Substitutions in a nanobody against a HicB family antitoxin

The target is a type II toxin-antitoxin system HicB family antitoxin from Nitrososphaerota, possibly one domain of it: MAEKRKFTIRIQKAPEGGYSGQCLELPGAISEGETIKELKKNMTEAIELVLESLEEDAKKYKKMVIEIPN

The starting binder is a nanobody (VHH) of 123 residues: QVQLQESGGGLVQAGDSLRLSCAASGRTFSDYRMGWFRQAPGKEREFVAASFVGTYYADSVKGRFTISRNNAKNTVYLQMNSLKPEDTAVYYCVAVNRKRGYAAYLPRAYDYWGQGTQVTVSS

Predicted starting complex, target first:
């Protein structure tokens, strides 16, 4: 069973109807939807794209892992 | 399908202003969200601005550049004020269907690209 990660979406009502969202943890992940359900679907796709791009970049560079206490 | 044609580029001096235009044709303009990327010689394409539900800008252009659109003319604009030599690049108009989820900052999130217009800012 895959572990789920949590992401926080700032939601705003669109002037032309519907909603916009921006991921707080990944500011480049942005989308819209006419319903909250559609917005969630589209934001999930946007987050996956950003994570995939970051993973590709990580393969190109020397890396170090730092853990931040809760 | 949508076709994008940029205009308004040119040679200007630091501190000048320019307005880029991008005319869209082929399909209903309201189905698309539009934006601008740029590419300086020897560099990767860089996000500049996007007009989704809200407007989004790269940190390097915030407060200087403004994206806007005119639906009646099927045109998106990029008003560029206080230009700097580092703004020198080919500027591309980009589009994506508004029903999809895309990251605004990633070039591959956009399905349609114009041919580009050159902006050169001399010091």
């Amino acid at each position: 069973m895959a572990e789920k990660r949590k992401f926080t979406i700032r939601i705003q009502k669109a002037p032309e109807g519907g909603y916009s969202g921006q991921c707080l943890e990944l500011p480049g992940a942005i989308s819209e939807g006419e319903t909250i359900k559609e917005l969630k679907k589209n934001m999930t796709e946007a987050i996956e794209l950003v994570l995939e791009s970051l993973e590709e970049d990580a393969k190109k560079y020397k890396k170090m892992v730092i853990e931040i206490p809760n | 399908q949508v076709q994008l044609q940029e205009s308004g580029g040119g040679l200007v001096q630091a501190g000048d202003s320019l307005r880029l235009s991008c005319a869209a044709s082929g399909r209903t303009f309201s189905d698309y969200r539009m934006g601008w990327f740029r590419q300086a010689p020897g560099k990767e394409r860089e996000f500049v601005a996007a007009s989704f539900v809200g407007t989004y800008y790269a940190d390097s252009v915030k407060g200087r550049f403004t994206i806007s659109r005119n639906n009646a003319k099927n045109t998106v604009y990029l008003q560029m004020n206080s230009l700097k030599p580092e703004d020198t690049a080919v500027y591309y108009c980009v589009a994506v269907n508004r029903k999809r989820g895309y990251a605004a900052y990633l070039p591959r999130a956009y399905d349609y690209w114009g041919q580009g217009t050159q902006v050169t800012v001399s010091s």

The site includes a target strand running from Ala29 to Gly33, nearby strand and loop residues, and a helical face from Asn42 to Lys60. Residues are numbered sequentially along each chain, without an antibody numbering scheme. All structures and binding effects here are computed, not measured, and may be mistaken.

Each candidate is built on the baseline, the best design so far, and compared with it. The first baseline is the starting nanobody, which has no reliably modelled position on the target.

Candidate 1. V53P replaces the binder's Val53 in CDR2, which has no contacts to assign at this stage. The variant's predicted affinity comes out about even with the baseline. Pro53 rests against the target's Ser20, but this contact brings no clear advantage, and valine stays.

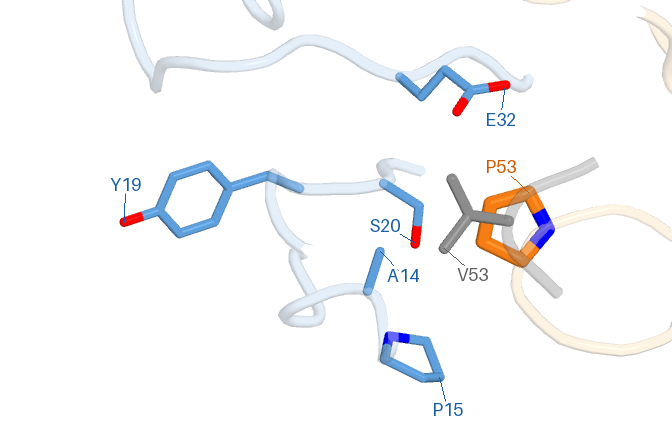
V53P near the target's Ala14, Pro15, Ser20 and Glu32, with the old side chain gray, the new one orange and target residues blue. These views use one predicted model apiece and draw its polar contacts as dashes; the text goes by what most predictions agree on, which may be fewer bonds.

Candidate 2. K99Y, Y102H and L106Y change three CDR3 residues, none with a dependable placement on the target. The predicted effect is a tighter hold. Tyr99 lies across the target's Glu32, Gly33 and Glu34, and its backbone hydrogen-bonds to Asn42. His102 packs against the target's Ile30 and pairs with it backbone to backbone, while Tyr106 meets Ser53. CDR3 seems to gain a seat spanning strand and helix, though no single substitution can take the credit. All three enter the baseline.

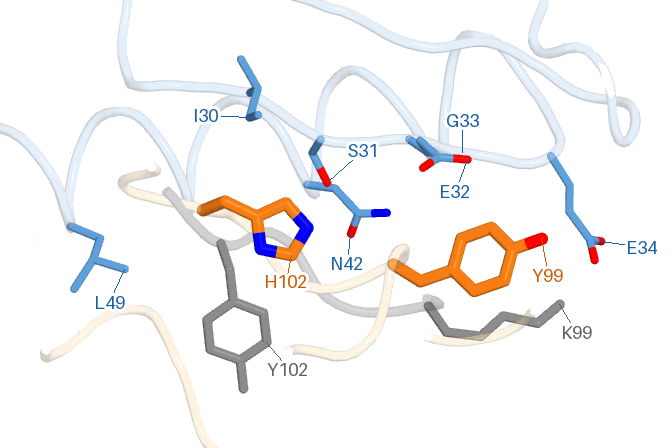
Y102H and K99Y with the target's Ile30 to Glu34, Asn42 and Leu49.

Candidate 3. N97H alters a CDR3 asparagine that has no steady contact with the target. The computed verdict is a gain. His97 makes no steady contact either, and the binder's Arg98 loses a salt bridge to the target's Glu16, so the contacts do not explain the result. An effect on loop shape is possible. His97 is carried forward.

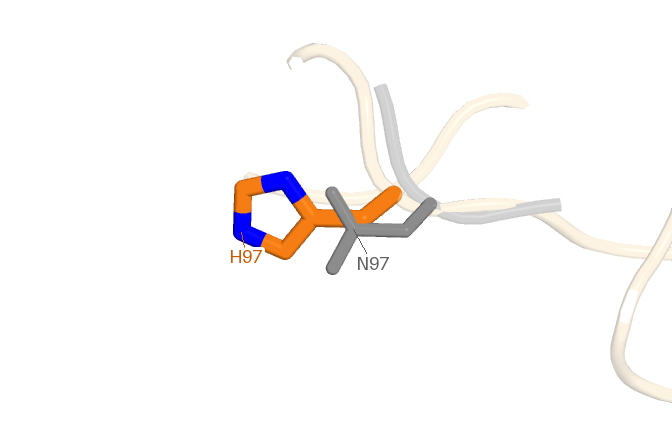
N97H, with no target residue close enough to be drawn.

Candidate 4. R33K, Y106W and R108P come together. The binder's Arg33, in CDR1, forms salt bridges with the target's Glu16 and Glu32. Tyr106 touches Ser53, and Arg108 lies against Leu49 and Ser53 while pairing with Glu56. With these substitutions, the binder is expected to grip far more loosely than the baseline. The complex can no longer be modelled with confidence. Lysine may not reproduce arginine's reach, and proline may distort CDR3, but the causes cannot be separated. The set is dropped.

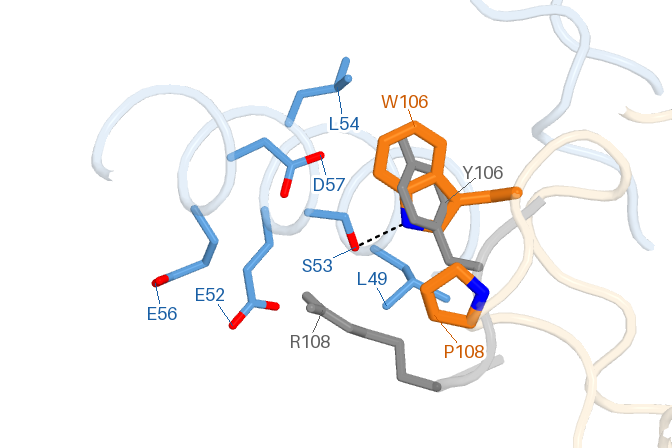
Y106W and R108P with the target's Leu49, Glu52, Ser53, Leu54, Glu56 and Asp57.

Candidate 5. Y56Q replaces a CDR2 tyrosine that packs against the target's Ile30. If tested, it is predicted to fall far behind the baseline. No dependable binding arrangement remains. A broad aromatic ring probably covers the hydrophobic isoleucine in a way that flexible, polar glutamine cannot. Tyr56 stays.

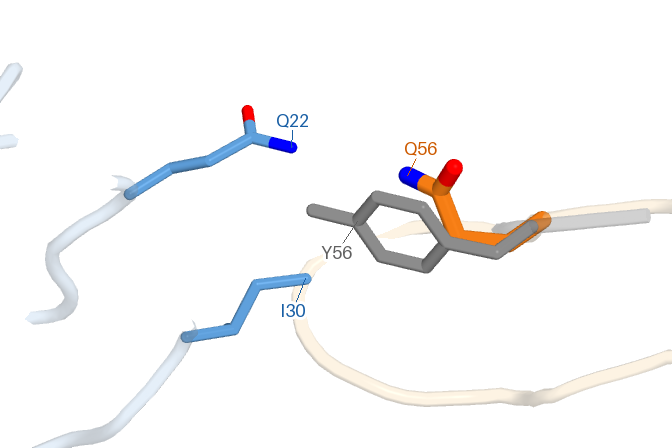
Y56Q beside the target's Gln22 and Ile30.

Candidate 6. G54K adds a long, positive side chain at a CDR2 glycine with no lasting target contact. The variant's modelled affinity comes out behind the baseline. Lys54 sits near the target's Arg10, so repulsion between like charges is a likely cause. The binder's Ala104 also loses its packing on Gly28, although Arg98 regains its salt bridge to Glu16. Glycine is kept.

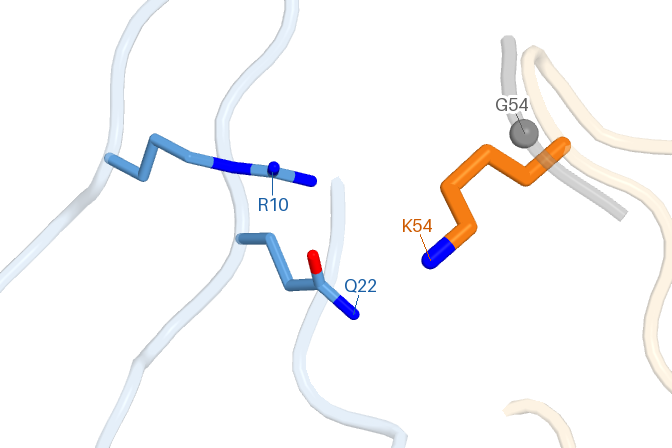
G54K near the target's Arg10 and Gln22.

Candidate 7. A104V enlarges a CDR3 alanine that packs on the target's Gly28 and shares a backbone hydrogen bond with it. The hold on the target is predicted to be far tighter. Val104 keeps both interactions and also reaches Ile30, so its extra methyl groups plausibly fill space beside that hydrophobic side chain. The gain comes despite the loss of the binder's Arg33 salt bridge to Glu16 and of Arg98 hydrogen bonds to the backbone of Gly17 and Glu32. Val104 joins the baseline.

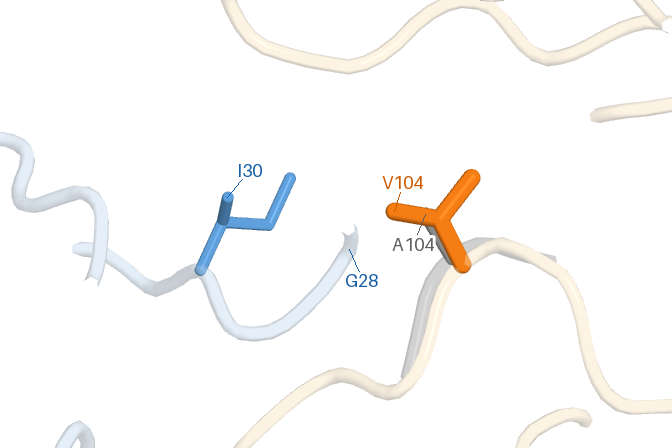
A104V against the target's Gly28 and Ile30.

Candidate 8. Y99K, A103L and Y106M all fall in CDR3. The binder's Tyr99 covers the target's Glu32 to Glu34 and bonds to Asn42, Ala103 packs against Leu49 and Val50, and Tyr106 meets Ser53. The computed verdict is a large loss. The binder's placement becomes uncertain. Removing two aromatic rings may cost packing, and leucine may crowd the helix, but neither effect is isolated. The baseline stands.

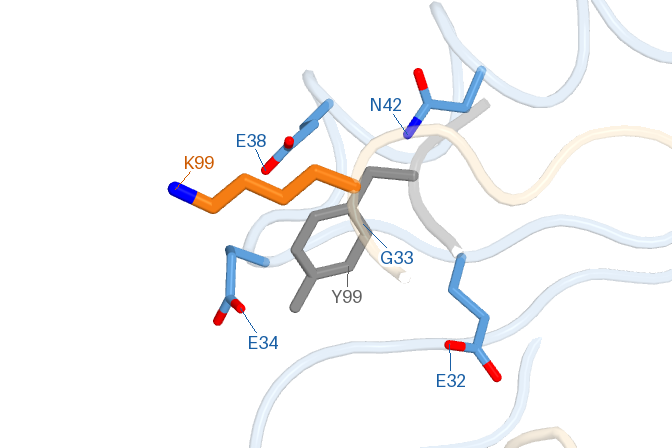
Y99K with the target's Glu32, Gly33, Glu34, Glu38 and Asn42.

Candidate 9. H102Y, V104Q and Y106N alter the binder's His102, paired with the target's Ile30, Val104, which contacts Gly28 and Ile30, and Tyr106, which lies on Ser53. Once they are made, the predicted grip is far weaker than the baseline's. The model finds no convincing fit. Polar glutamine in place of valine beside Ile30 is one suspect, though the other two substitutions could contribute. None is kept.

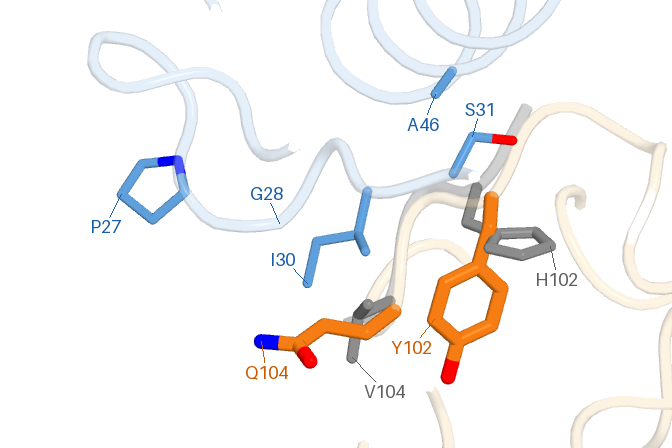
H102Y and V104Q with the target's Pro27, Gly28, Ile30, Ser31 and Ala46.

Candidate 10. A103Q lengthens the CDR3 alanine that sits against the target's Leu49 and Val50. In a test, it would be expected to trail the baseline. Gln103 still touches both residues, but an amide probably suits this nonpolar patch less well than a methyl group. The binder's Tyr105 loses contact with Pro27. New contacts from Arg33 to Glu16, and from Val53 to Ala14 and Pro15, evidently do not compensate. Ala103 stays.

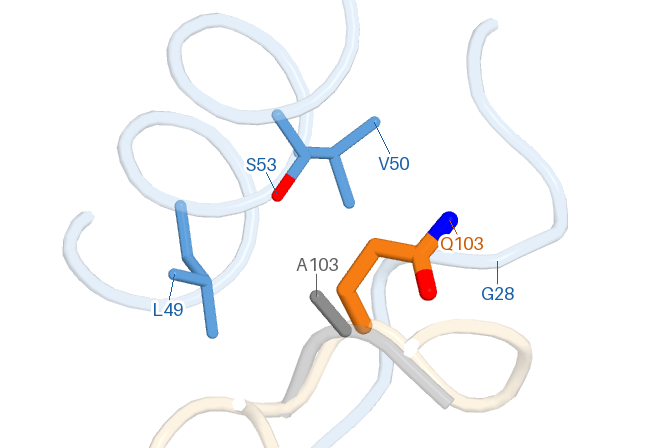
A103Q among the target's Gly28, Leu49, Val50 and Ser53.

Candidate 11. F52Y, R100M and G101A span CDR2 and CDR3. The binder's Phe52 packs on the target's Ile30. Arg100 forms a salt bridge with Glu45 and bonds through its backbone to Ser31, while the Gly101 backbone bonds to Glu45. Predicted affinity comes out below the baseline. Tyr52 still meets Ile30, and Met100 keeps the Ser31 bond but loses the salt bridge. Ala101 packs on Glu45 and Ala46 without the hydrogen bond. Several contacts shift elsewhere too, but losing both polar links to Glu45 is a reasonable explanation. The set is discarded.

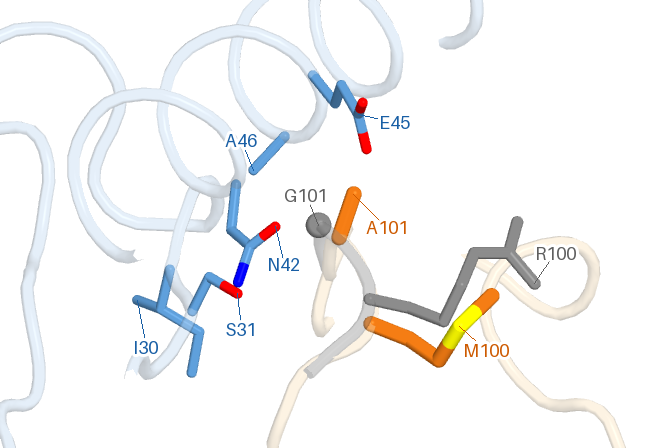
G101A and R100M with the target's Ile30, Ser31, Asn42, Glu45 and Ala46.

Candidate 12. Y99P replaces the binder tyrosine that lies over the target's Glu32 to Glu34 and makes a backbone hydrogen bond to Asn42. The modelled effect is a far looser hold. No reliable complex emerges. Proline removes the aromatic surface and the backbone NH, and it restricts the loop's shape. Any of these could matter, so Tyr99 appears important without the ring alone being shown responsible. It is retained.

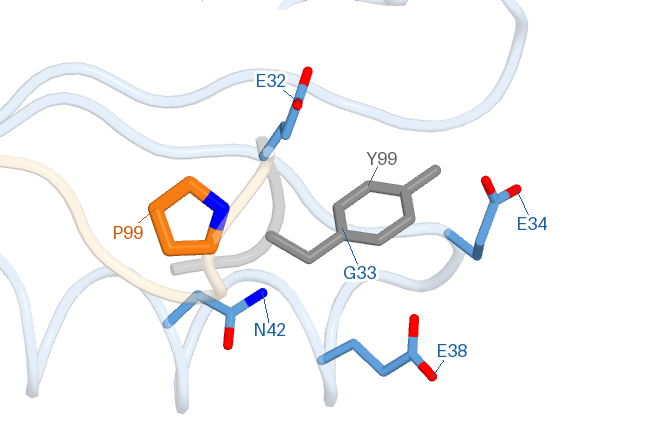
Y99P near the target's Glu32 to Glu34, Glu38 and Asn42.

Candidate 13. Y99K, V104S and Y105G change the binder's Tyr99 on the target's Glu32 to Glu34, Val104 on Gly28 and Ile30, and Tyr105 on Pro27 and Gly28. The predicted verdict is a heavy loss. The binder has no trustworthy placement, perhaps because packing is stripped from both ends of the target strand at once. The baseline is unchanged.

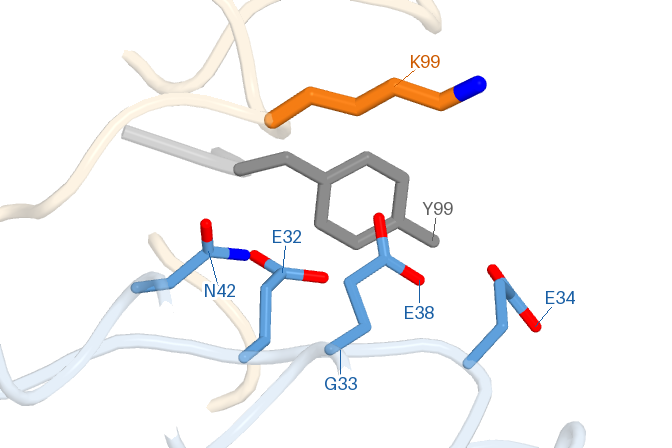
Y99K beside the target's Glu32 to Glu34, Glu38 and Asn42.

Candidate 14. R33K, Y99K and Y105W keep the positive charge that pairs with the target's Glu32, add another in place of the ring over Glu32 to Glu34, and enlarge the ring on Pro27 and Gly28. With them, the binder is computed to grip far more loosely than the baseline. Its position is again unresolved. Lys99 might seem a good match for the target's glutamates, yet every design carrying it lacks a confident fit, though it is never tried as a lone substitution. All three are rejected.

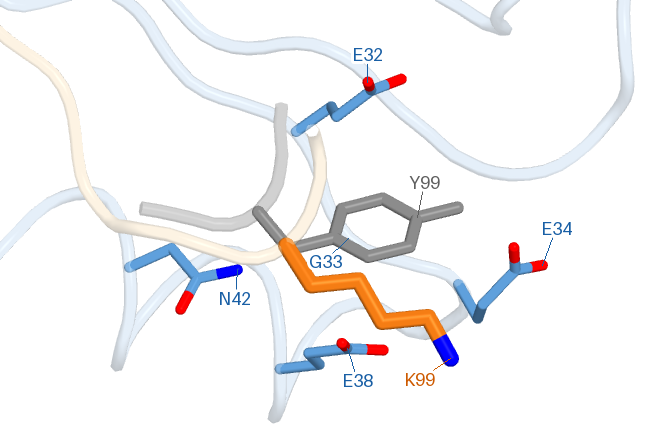
Y99K and the target's Glu32, Gly33, Glu34, Glu38 and Asn42.

Candidate 15. R98S shortens a CDR3 arginine that both packs against the target's Glu32 and forms a salt bridge with it. If tested, it is expected to finish far behind the baseline. Ser98 only grazes Ser31 and Glu32. The neighboring Tyr99 also loses its packing on Glu32, Gly33 and Glu34, although Tyr106 gains contact with Val50. Arginine therefore seems both to supply a charge partner and to hold this stretch of loop in place. It stays.

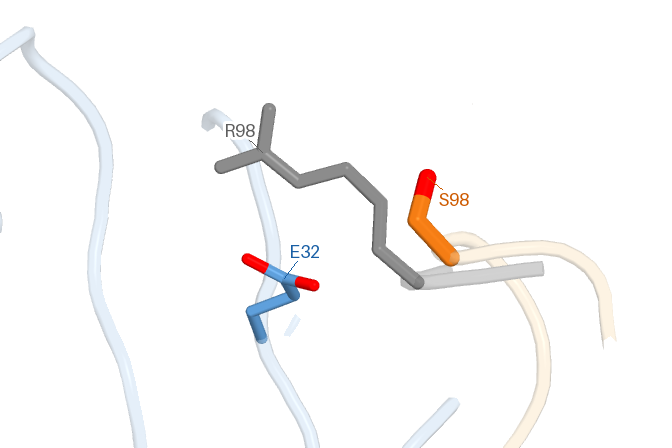
R98S beside the target's Glu32.

Candidate 16. R33L, Y99D and A109Y replace the binder's Arg33, paired with the target's Glu32, Tyr99, lying over Glu32 to Glu34, and Ala109, which just brushes Leu49. The variant's predicted affinity falls far short of the baseline. No credible arrangement is found. Removing a positive charge and adding a negative one beside these glutamates is probably unfavorable, while the part played by Tyr109 is unknown. The baseline stands.

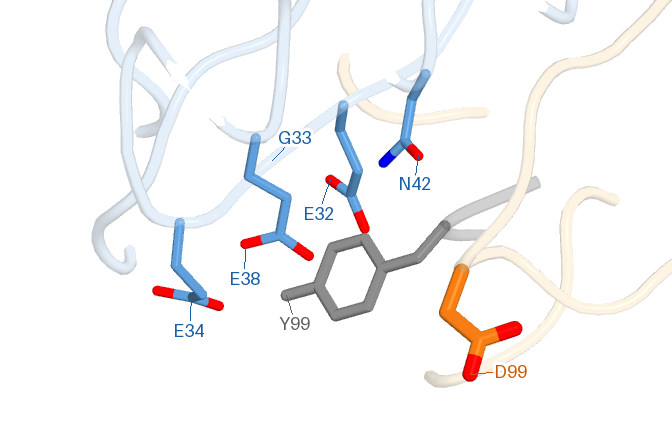
Y99D with the target's Glu32 to Glu34, Glu38 and Asn42.

Candidate 17. F52N, Y106W and R108N change the binder's Phe52 on the target's Ile30, Tyr106 on Ser53, and Arg108, which now packs on Leu49 and pairs with Glu52 and Glu56. The predicted hold is tighter. Trp106 spreads over Val50, Ser53 and Leu54 and hydrogen-bonds to Asp57. Asn52 only skims Ile30 and Glu32, and Asn108 skims Leu49 and Ser53. Elsewhere, the binder's Val53 reaches Ile30, Arg33 regains Glu16, and Arg98 recovers its backbone bond with Glu32. Tryptophan's wider coverage of the helix is a plausible contributor, though not isolated. Its presence here suggests that the loss in candidate 4 owes more to R33K, R108P or that particular combination. All three substitutions enter the baseline.

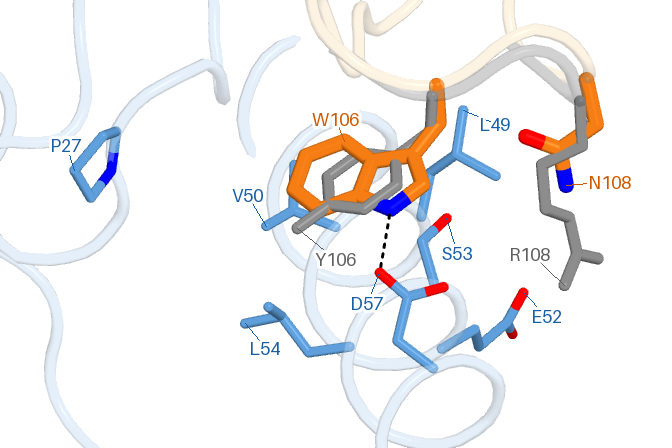
Y106W and R108N with the target's Leu49, Val50, Glu52, Ser53, Leu54 and Asp57.

Candidate 18. H102I replaces the CDR3 histidine that packs on the target's Ile30 and pairs with its backbone. Once it is made, the binder is expected to grip about as tightly as the baseline. Ile102 preserves both interactions, suggesting that they do not depend on the histidine ring. The binder's Asn52 gains packing on Ile30 and Val53 on Gln22, while Tyr105 loses Pro27. His102 is kept.

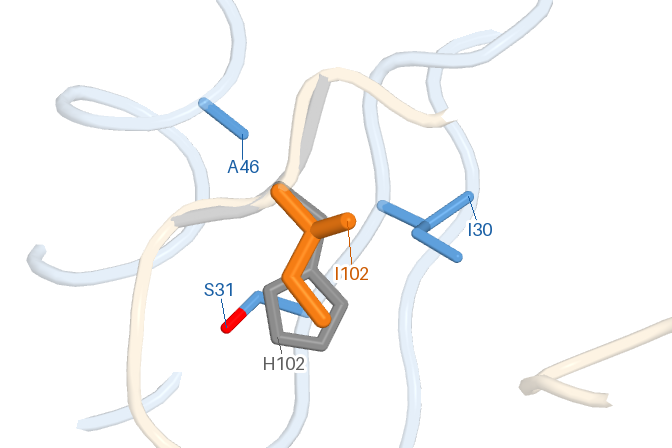
H102I with the target's Ile30, Ser31 and Ala46.

The best design is candidate 17, which is predicted to bind far better than the start and has a confidently modelled interface. It carries F52N, N97H, K99Y, Y102H, A104V, L106W and R108N.

Its sequence is: QVQLQESGGGLVQAGDSLRLSCAASGRTFSDYRMGWFRQAPGKEREFVAASNVGTYYADSVKGRFTISRNNAKNTVYLQMNSLKPEDTAVYYCVAVHRYRGHAVYWPNAYDYWGQGTQVTVSS

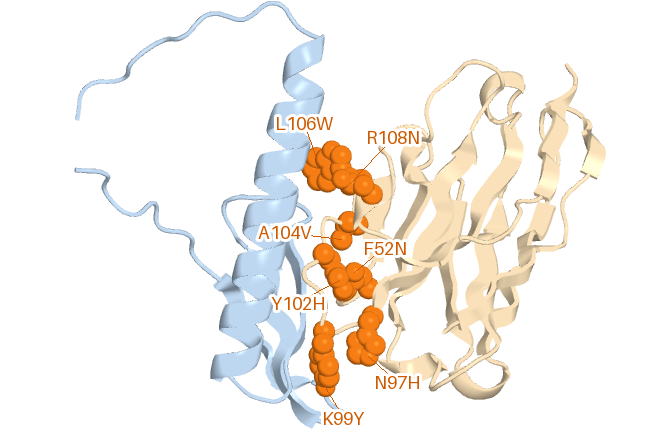
The whole final complex, with the target pale blue, the binder pale orange and side chains that differ from the start as orange spheres.

The predictions favor a binder whose CDR3 runs along the target's Gly28 to Glu34, secured by backbone hydrogen bonds from binder positions 98, 102 and 104. Around the target's Ile30 they favor hydrophobic cover, with an aromatic Tyr56 and a compact, branched Val104. Position 102 accepts histidine or isoleucine. At the acidic end of the strand, they favor a long, positive Arg98 against Glu32 and a tyrosine at 99. Arg33 also pairs with Glu32, though it is never changed alone.

Against the target's helix, the favored design has a small, nonpolar Ala103 at Leu49 and Val50, and it keeps Arg100 and Gly101 as partners for Glu45. A broad Trp106 covers Val50, Ser53 and Leu54. At the edges, the binder's Tyr105 rests on Pro27 and Gly28, and its framework Glu44 pairs with Lys60. Salt bridges to the target's Glu16, Glu52 and Glu56 appear less important, since designs improve while losing them.

The predictions argue against glutamine at binder positions 56 and 103, serine at 98, proline at 99, and a positive charge at 54 near the target's Arg10. With less certainty, because they come only in groups, they also disfavor charged residues at 99, polar ones at 104 and replacement of Arg33.